Student: Our target is the RNA polymerase sigma-70 region 2 domain-containing protein from Planctomycetaceae, and the binder is a 71-residue minibinder. I have both sequences.
Target: MNDVIVNNEFFQQLLRHQGQLHAYVLSLVGNTSDARDVLQDINQCLLEKQNSFTQGTNFLAWSRKVAFYKIQSYWRDQSRSRVLFDDDLLNSMSETINSMPDIYNEQIEAMRSCLTQLPEDKRTLMQQRYGQFLPLKSIADYWGKSEKAISVMLLRIRLRLQDCIQKTIAARTRF
Starting design: SSRKERAIKLFKFINEAGKKLKSKAYKKVEKYAKEEGLSPKEVKELRKEARKILKNFVKFLKDQVLYALIL

Predicted structure:
Amino acid sequence: MNDVIVNNEFFQQLLRHQGQLHAYVLSLVGNTSDARDVLQDINQCLLEKQNSFTQGTNFLAWSRKVAFYKIQSYWRDQSRSRVLFDDDLLNSMSETINSMPDIYNEQIEAMRSCLTQLPEDKRTLMQQRYGQFLPLKSIADYWGKSEKAISVMLLRIRLRLQDCIQKTIAARTRF
Amino acid sequence: SSRKERAIKLFKFINEAGKKLKSKAYKKVEKYAKEEGLSPKEVKELRKEARKILKNFVKFLKDQVLYALIL
């Protein structure tokens, strides 16, 4: 009975934090392909260790500790680089991430909420530029517009998103 | 503070952290080079590798700030 309840809430926590875990892993691994593989290993490990997570505590802090051990293992398997990216340097890099405010957490959640408020065409444009990393020329061709026009459109969307994100975070801070 | 002012502060923090990490990595290269008797060319290549990885780390942190402000 209790195992089923913990597993369901655990899945929701894991899904909710995937973007933050991916960002943490990618920052410490530095290679997109390897980071994806390491994240897969981390997710498997988190699922295997779900009964070790104390409900009601900080999921991100707990999952980052698990992730950190997997990242250490990744670097130990690297040939020459394991000499440089030993536990000491990796700890310093992780401390840098942890010394940044919880902005990553709040900003990602606010950003996702604000993105759902964009009209679909503006969401598509943002995905082309920042999700697919398409060059401005390719985006301009797709929309039948000049590159300068696309740049102006992107700037206006970014400013709208930045304002929305700031307001969303400010509203949460009042609590 | 404004969202722009907050992003500038984070970029400054990330840049300074990157400089400290680079200094630490270079000290590890120097220690390893002395212990293993590495040539100047081998030391140069290790520093280049460290610089590349830490540059990617710094870039990724800055991209996270940008994604939080843009996407």
């Amino acid at each position: 009975m209790n195992d089923v309840i913990v597993n369901n809430e655990f899945f929701q926590q894991l899904l909710r934090h995937q973007g933050q875990l991916h960002a943490y892993v990618l920052s410490l691994v530095g290679n997109t392909s390897d980071a994806r593989d390491v994240l897969q290993d981390i997710n498997q490990c988190l699922l295997e260790k779900q009964n070790s997570f104390t409900q009601g505590t900080n999921f991100l802090a707990w999952s980052r500790k698990v992730a950190f051990y997997k990242i250490q293992s990744y670097w130990r398997d690297q040939s020459r680089s394991r000499v440089l990216f030993d536990d000491d340097l990796l700890n310093s890099m992780s401390e840098t991430i942890n010394s940044m405010p919880d902005i990553y957490n709040e900003q990602i959640e606010a950003m996702r909420s604000c993105l759902t408020q964009l009209p679909e065409d503006k969401r598509t444009l943002m995905q082309q530029r920042y999700g697919q990393f398409l060059p401005l020329k390719s985006i301009a061709d797709y929309w039948g517009k000049s590159e300068k026009a696309i740049s102006v459109m992107l700037l206006r969307i970014r400013l709208r998103l930045q304002d929305c994100i700031q307001k969303t975070i400010a509203a949460r801070t009042r609590f | 503070s404004s969202r722009k002012e907050r992003a500038i502060k984070l970029f400054k923090f990330i840049n300074e952290a990157g400089k400290k990490l680079k200094s630490k990595a270079y000290k590890k290269v120097e220690k390893y080079a002395k212990e293993e008797g590495l040539s100047p060319k081998e030391v140069k290549e290790l520093r280049k590798e460290a610089r590349k990885i830490l540059k990617n780390f710094v870039k990724f942190l800055k991209d996270q700030v940008l994604y939080a402000l843009i996407l």
How does the binder sit?

Tutor: Two of its helices do most of the work. On helix 1, Leu10, Phe13 and Ile14 lie near the target's Met100 and Pro101, Leu21 meets Ser92 and Met93, and Lys24 and Lys28 pair with the acidic Asp86 and Asp88. On helix 2, Phe57 and Phe60 cover a patch running from Ala23 to Ile97. Nothing here has been checked at the bench: the structures and the outcomes alike are computed.

Student: The first variant carries L46H and E49L. What did the old residues do?

Tutor: Binder Leu46 rests on the target's Arg80, and Glu49 hydrogen-bonds to Ser81. With both mutations, computed binding stays about level, so the baseline is unchanged. His46 has only marginal contact with Arg80 and Leu84, while Leu49 sits against Ser81 without the hydrogen bond. Perhaps small losses and gains cancel, but the pair can't be separated.

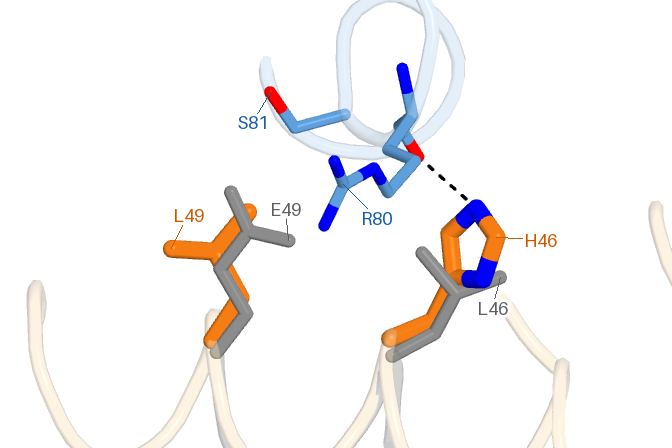
L46H and E49L near target residues Arg80 and Ser81, with the old binder laid onto the new pose; old side chains are gray, new ones orange and the target's residues blue. These views use one predicted model apiece and draw its polar contacts as dashes; a bond that most other predictions lack is treated as absent in the text.

Student: Next, K52R with I53V, also on helix 2?

Tutor: Lys52 has no lasting contact with the target, and Ile53 sits against Trp75 and Phe85. This variant is predicted to bind better, and both mutations join the baseline. Yet Val53 keeps the same two neighbors and Arg52 finds no steady partner. The contacts don't explain the gain.

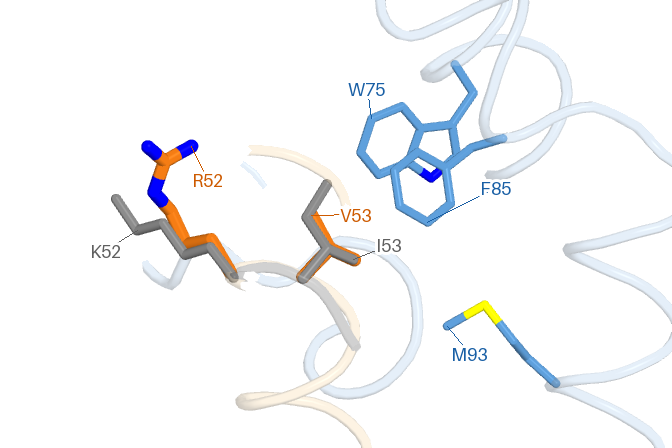
K52R and I53V near target residues Trp75, Phe85 and Met93, with the old binder laid onto the new pose.

Student: What if position 53 becomes much larger? Take V53W, together with Q64M.

Tutor: Val53 touches Trp75 and Phe85, and Gln64, on helix 3, touches Ile103. Computed binding goes down, so neither mutation is kept. Trp53 actually reaches more of the target, adding Val29 and Gly30, and Met64 adds Met100. More contact isn't automatically better; the bulky tryptophan may fit at a cost, though Q64M could share the blame.

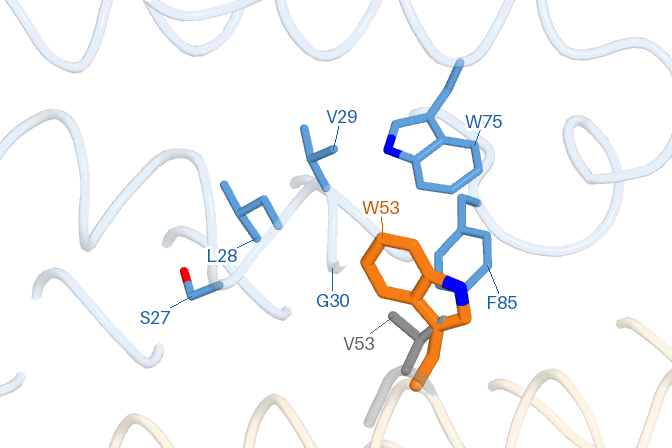
V53W near target residues Ser27, Leu28, Val29, Gly30, Trp75 and Phe85, with the old binder laid onto the new pose.

Student: K4E reverses a charge near the start of helix 1. What is Lys4 facing?

Tutor: The target's Arg129, another positive charge. The variant is predicted to bind better, and K4E enters the baseline. Glu4 forms a salt bridge with Arg129 and also contacts and hydrogen-bonds to Tyr130. Since this mutation was made alone, replacing repulsion with attraction is a reasonable explanation.

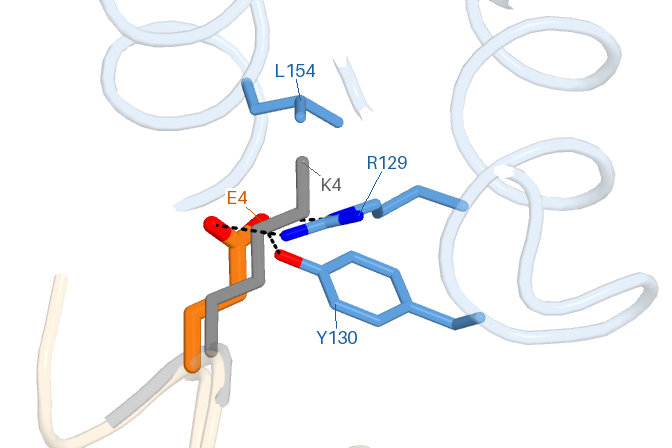
K4E near target residues Arg129, Tyr130 and Leu154, with the old binder laid onto the new pose.

Student: L54I and L71I merely reshape two leucines. Does that matter?

Tutor: Leu54 lies against Met93, and Leu71 against Gln162. Together the changes send computed binding down, and the baseline stands. Ile54 loses its steady contact, Ile71 keeps only a trace of one, and the hydrogen bond from the Asn56 side chain to the backbone of Gly30 disappears. Thinner contact is the likely reason, but we can't say which mutation matters more.

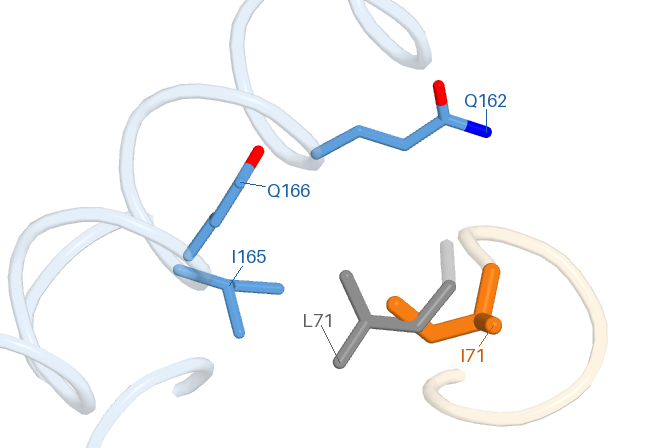
L71I near target residues Gln162, Ile165 and Gln166.

Student: Now helix 1 again: L21G and A25L, one side chain removed and one enlarged.

Tutor: Leu21 covers Ser92 and Met93, while Ala25 only grazes Leu84 and Leu89. Computed binding goes down sharply, and the variant is dropped. Leu25 does gain contact with Leu84, Phe85 and Leu89, but Gly21 touches nothing steadily, and Lys24 loses its salt bridge with Asp88. The new hydrophobic contact apparently doesn't repay those losses.

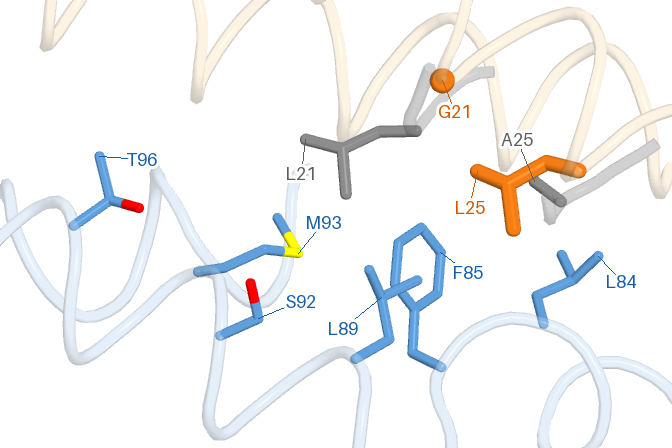
L21G and A25L near target residues Leu84, Phe85, Leu89, Ser92, Met93 and Thr96.

Student: Could position 21 be polar instead? This one has L21R, plus K12L.

Tutor: Leu21 has the same neighbors as before, and Lys12 lies along Phe133. Again the variant is predicted to bind far worse, so the baseline holds. Arg21 hydrogen-bonds to Ser92 and Thr96 and touches Leu89, but contact with Met93 is gone; Leu12 still meets Phe133. Those polar bonds may not replace the hydrophobic contact, though K12L could contribute.

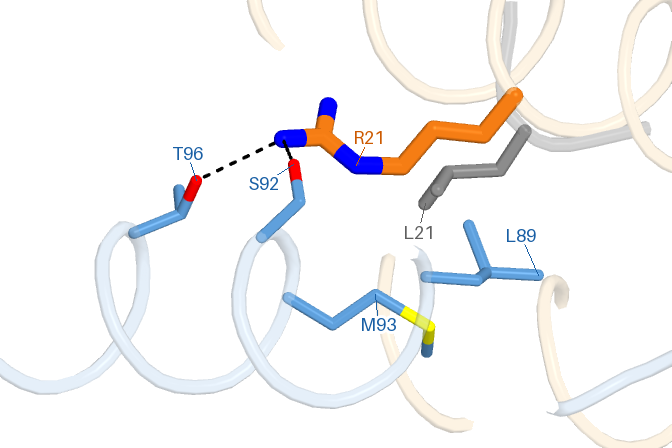
L21R near target residues Leu89, Ser92, Met93 and Thr96.

Student: Back to position 53, with V53F alone.

Tutor: Val53 is still against Trp75 and Phe85. Computed binding barely moves, and valine stays. Phe53 spreads over Leu28, Val29, Gly30 and Met93 as well, but Asn56 loses its hydrogen bond to Gly30's backbone. The extra contact may be offset by losses like that one.

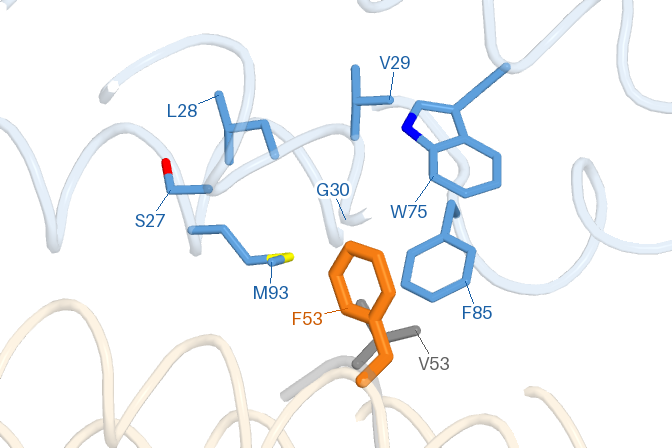
V53F near target residues Ser27, Leu28, Val29, Gly30, Trp75, Phe85 and Met93.

Student: R6E and K24D turn two positive residues negative. What do they touch?

Tutor: Arg6 has no lasting contact. Lys24 has several: a salt bridge with Asp88, a hydrogen bond to Ser92, and contact with Leu89. The double variant is predicted to bind far worse and is discarded. Asp24 holds none of those partners, and like charges should repel beside Asp88. That makes K24D the likelier culprit, though R6E was never tried alone.

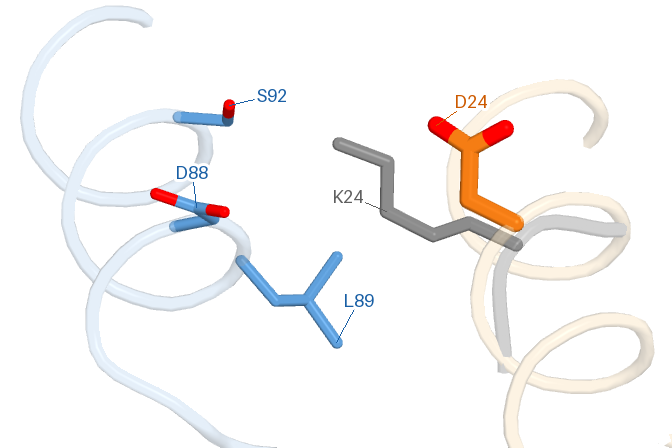
K24D near target residues Asp88, Leu89 and Ser92.

Student: L54I returns, now with Q64P. Proline in a helix sounds risky.

Tutor: Leu54 meets Met93. Gln64 lies against Tyr104 and Ile108, and its side chain hydrogen-bonds to the backbone of Asn105. Computed binding goes up, and both mutations are carried forward. Locally, contact thins: Ile54 has no steady partner and Pro64 only brushes its surroundings. But the whole pose shifts. Arg6 gains a salt bridge with Glu106, while Glu4 loses its contacts with Arg129 and Tyr130. The new pose may account for the gain; neither mutation can claim it.

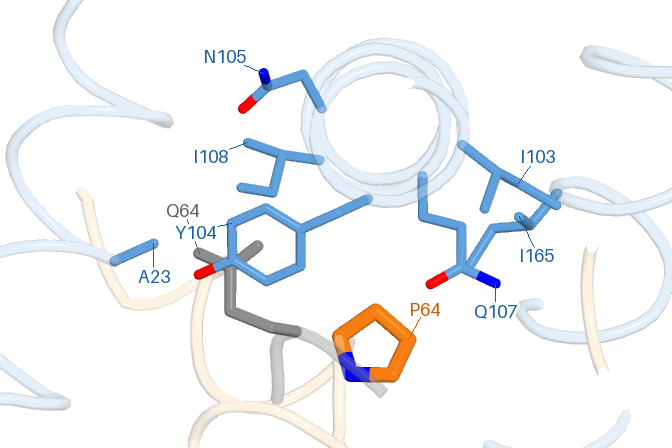
Q64P near target residues Ala23, Ile103, Tyr104, Asn105, Gln107, Ile108 and Ile165.

Student: In that new pose, what about E49K and Y67F?

Tutor: Glu49 hydrogen-bonds to Ser81 and touches Phe85; Tyr67 sits among Ala23, Tyr104 and Ile108. Computed binding drops steeply, so both are rejected. Lys49 keeps the bond to Ser81 but not the contact with Phe85, and Phe67 loses Ile108. Reduced contact is a plausible cause, shared between the two.

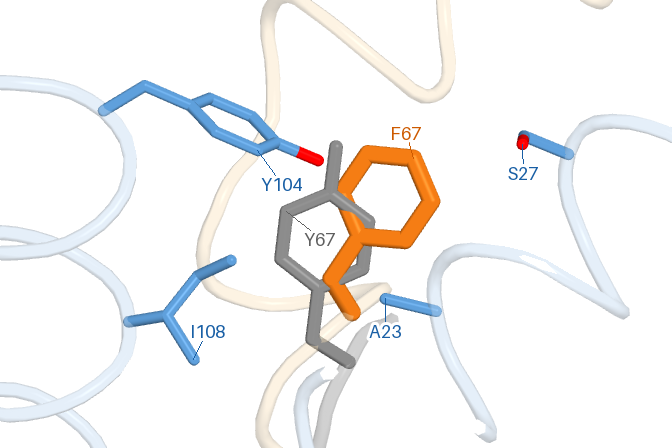
Y67F near target residues Ala23, Ser27, Tyr104 and Ile108.

Student: And E49V with N56S?

Tutor: Glu49 has the role just described, while Asn56 only skims Gly30. This variant, too, is predicted to bind far worse, and the baseline remains. Val49 makes only slight contact with Ser81 and Phe85, and Ser56 is as marginal as Asn56 was. Losing the hydrogen bond to Ser81 may hurt, but E49L lost it without a clear penalty in the earlier pose, so I'd hold that loosely.

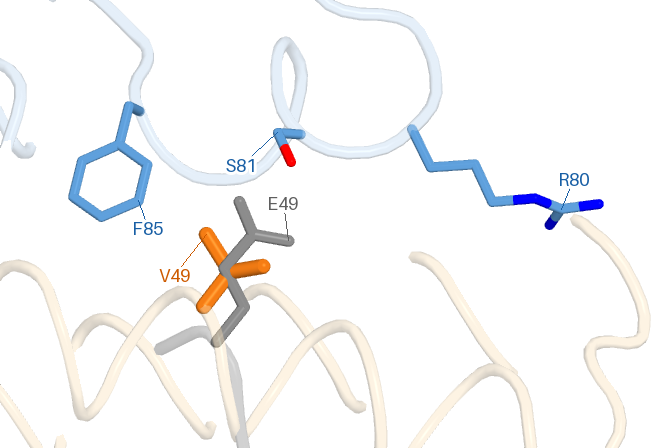
E49V near target residues Arg80, Ser81 and Phe85.

Student: F60Y adds just one hydroxyl. What surrounds Phe60?

Tutor: Leu26, Ser27, Gly30 and Thr32. Alone, the mutation is predicted to bind worse, so phenylalanine stays. Tyr60 keeps Leu26 and Gly30 but loses Ser27 and Thr32. Hydrogen bonds appear elsewhere, from Tyr67 to Ser27 and from Asn56 to Gly30's backbone, without rescuing it. The more polar ring seems to suit this spot less well.

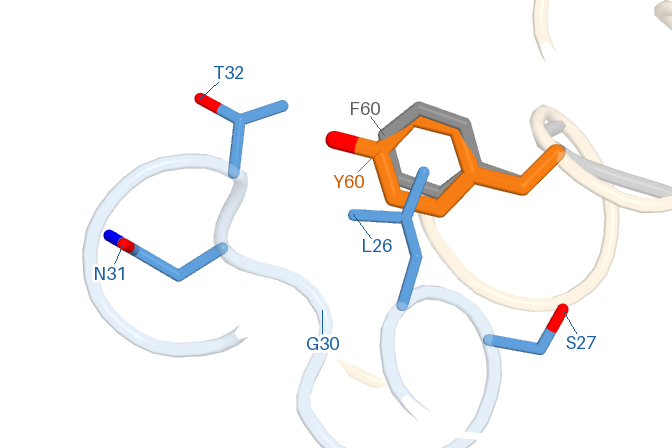
F60Y near target residues Leu26, Ser27, Gly30, Asn31 and Thr32.

Student: L66E puts a charge on helix 3. What is Leu66 doing?

Tutor: It lies against Tyr130. Computed binding goes down, and the mutation isn't kept. Glu66 has only faint contact with Leu26, Tyr130 and Phe133. A charged side chain is probably a poor match for such largely hydrophobic company.

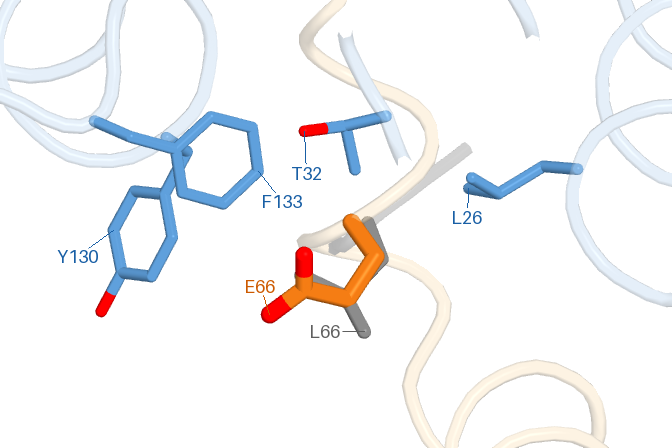
L66E near target residues Leu26, Thr32, Tyr130 and Phe133.

Student: And F57V combined with F60Y?

Tutor: Phe57 spans Ser27, Leu28, Met93, Thr96 and Ile97, and Phe60 is as before. The pair is predicted to bind far worse, and the baseline stands. Val57 is left with weak contact to Ser27 and Met93. F60Y alone already lowers computed binding; the smaller side chain at 57 probably deepens the loss.

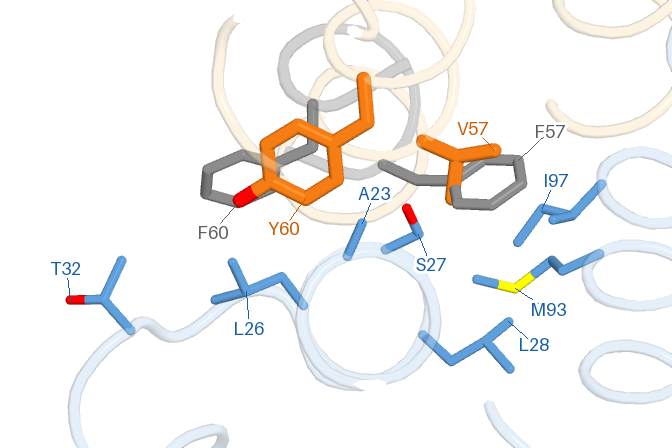
F57V and F60Y near target residues Ala23, Leu26, Ser27, Leu28, Thr32, Met93 and Ile97.

Student: So which design stands at the end?

Tutor: The one carrying K4E, K52R, I53V, L54I and Q64P. It is predicted to bind far better than the start, with a confidently modelled interface.
Final design: SSREERAIKLFKFINEAGKKLKSKAYKKVEKYAKEEGLSPKEVKELRKEARRVIKNFVKFLKDPVLYALIL

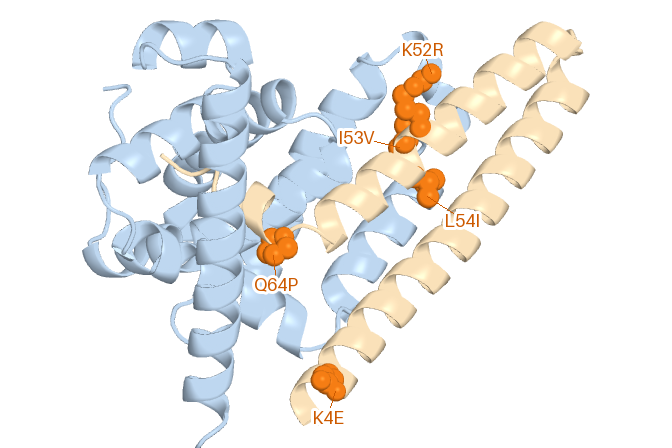
The whole final complex, with the target pale blue, the binder pale orange and the side chains that differ from the start shown as orange spheres.

Student: What, then, does this target want from a binder?

Tutor: The predictions favor hydrophobic side chains at the center. Phe57 and Phe60 cover the target's surface from Leu26 to Thr32 and around Met93 to Ile97; even a tyrosine at 60 costs something. Leu21 belongs against Met93: glycine and arginine both came with steep losses, though each had a partner mutation. Leu66 should stay uncharged beside Tyr130.

Around Asp86 and Asp88, they favor positive charge, supplied by Lys24 and Lys28. Avoid an acid at 24, although that evidence comes from a double variant, and Lys28 was never varied. Near Arg129, glutamate at position 4 beats lysine, but its salt bridge is absent from the final pose.

At 53, valine is enough: phenylalanine gains nothing, and tryptophan appeared in a worse pair. Keeping Glu49 and Tyr67 looks prudent, with less certainty, because their mutations were always combined with others. Ile54 and Pro64 are favored only as a pair. Above all, judge a mutation by what the whole interface keeps, not by how many new neighbors it finds.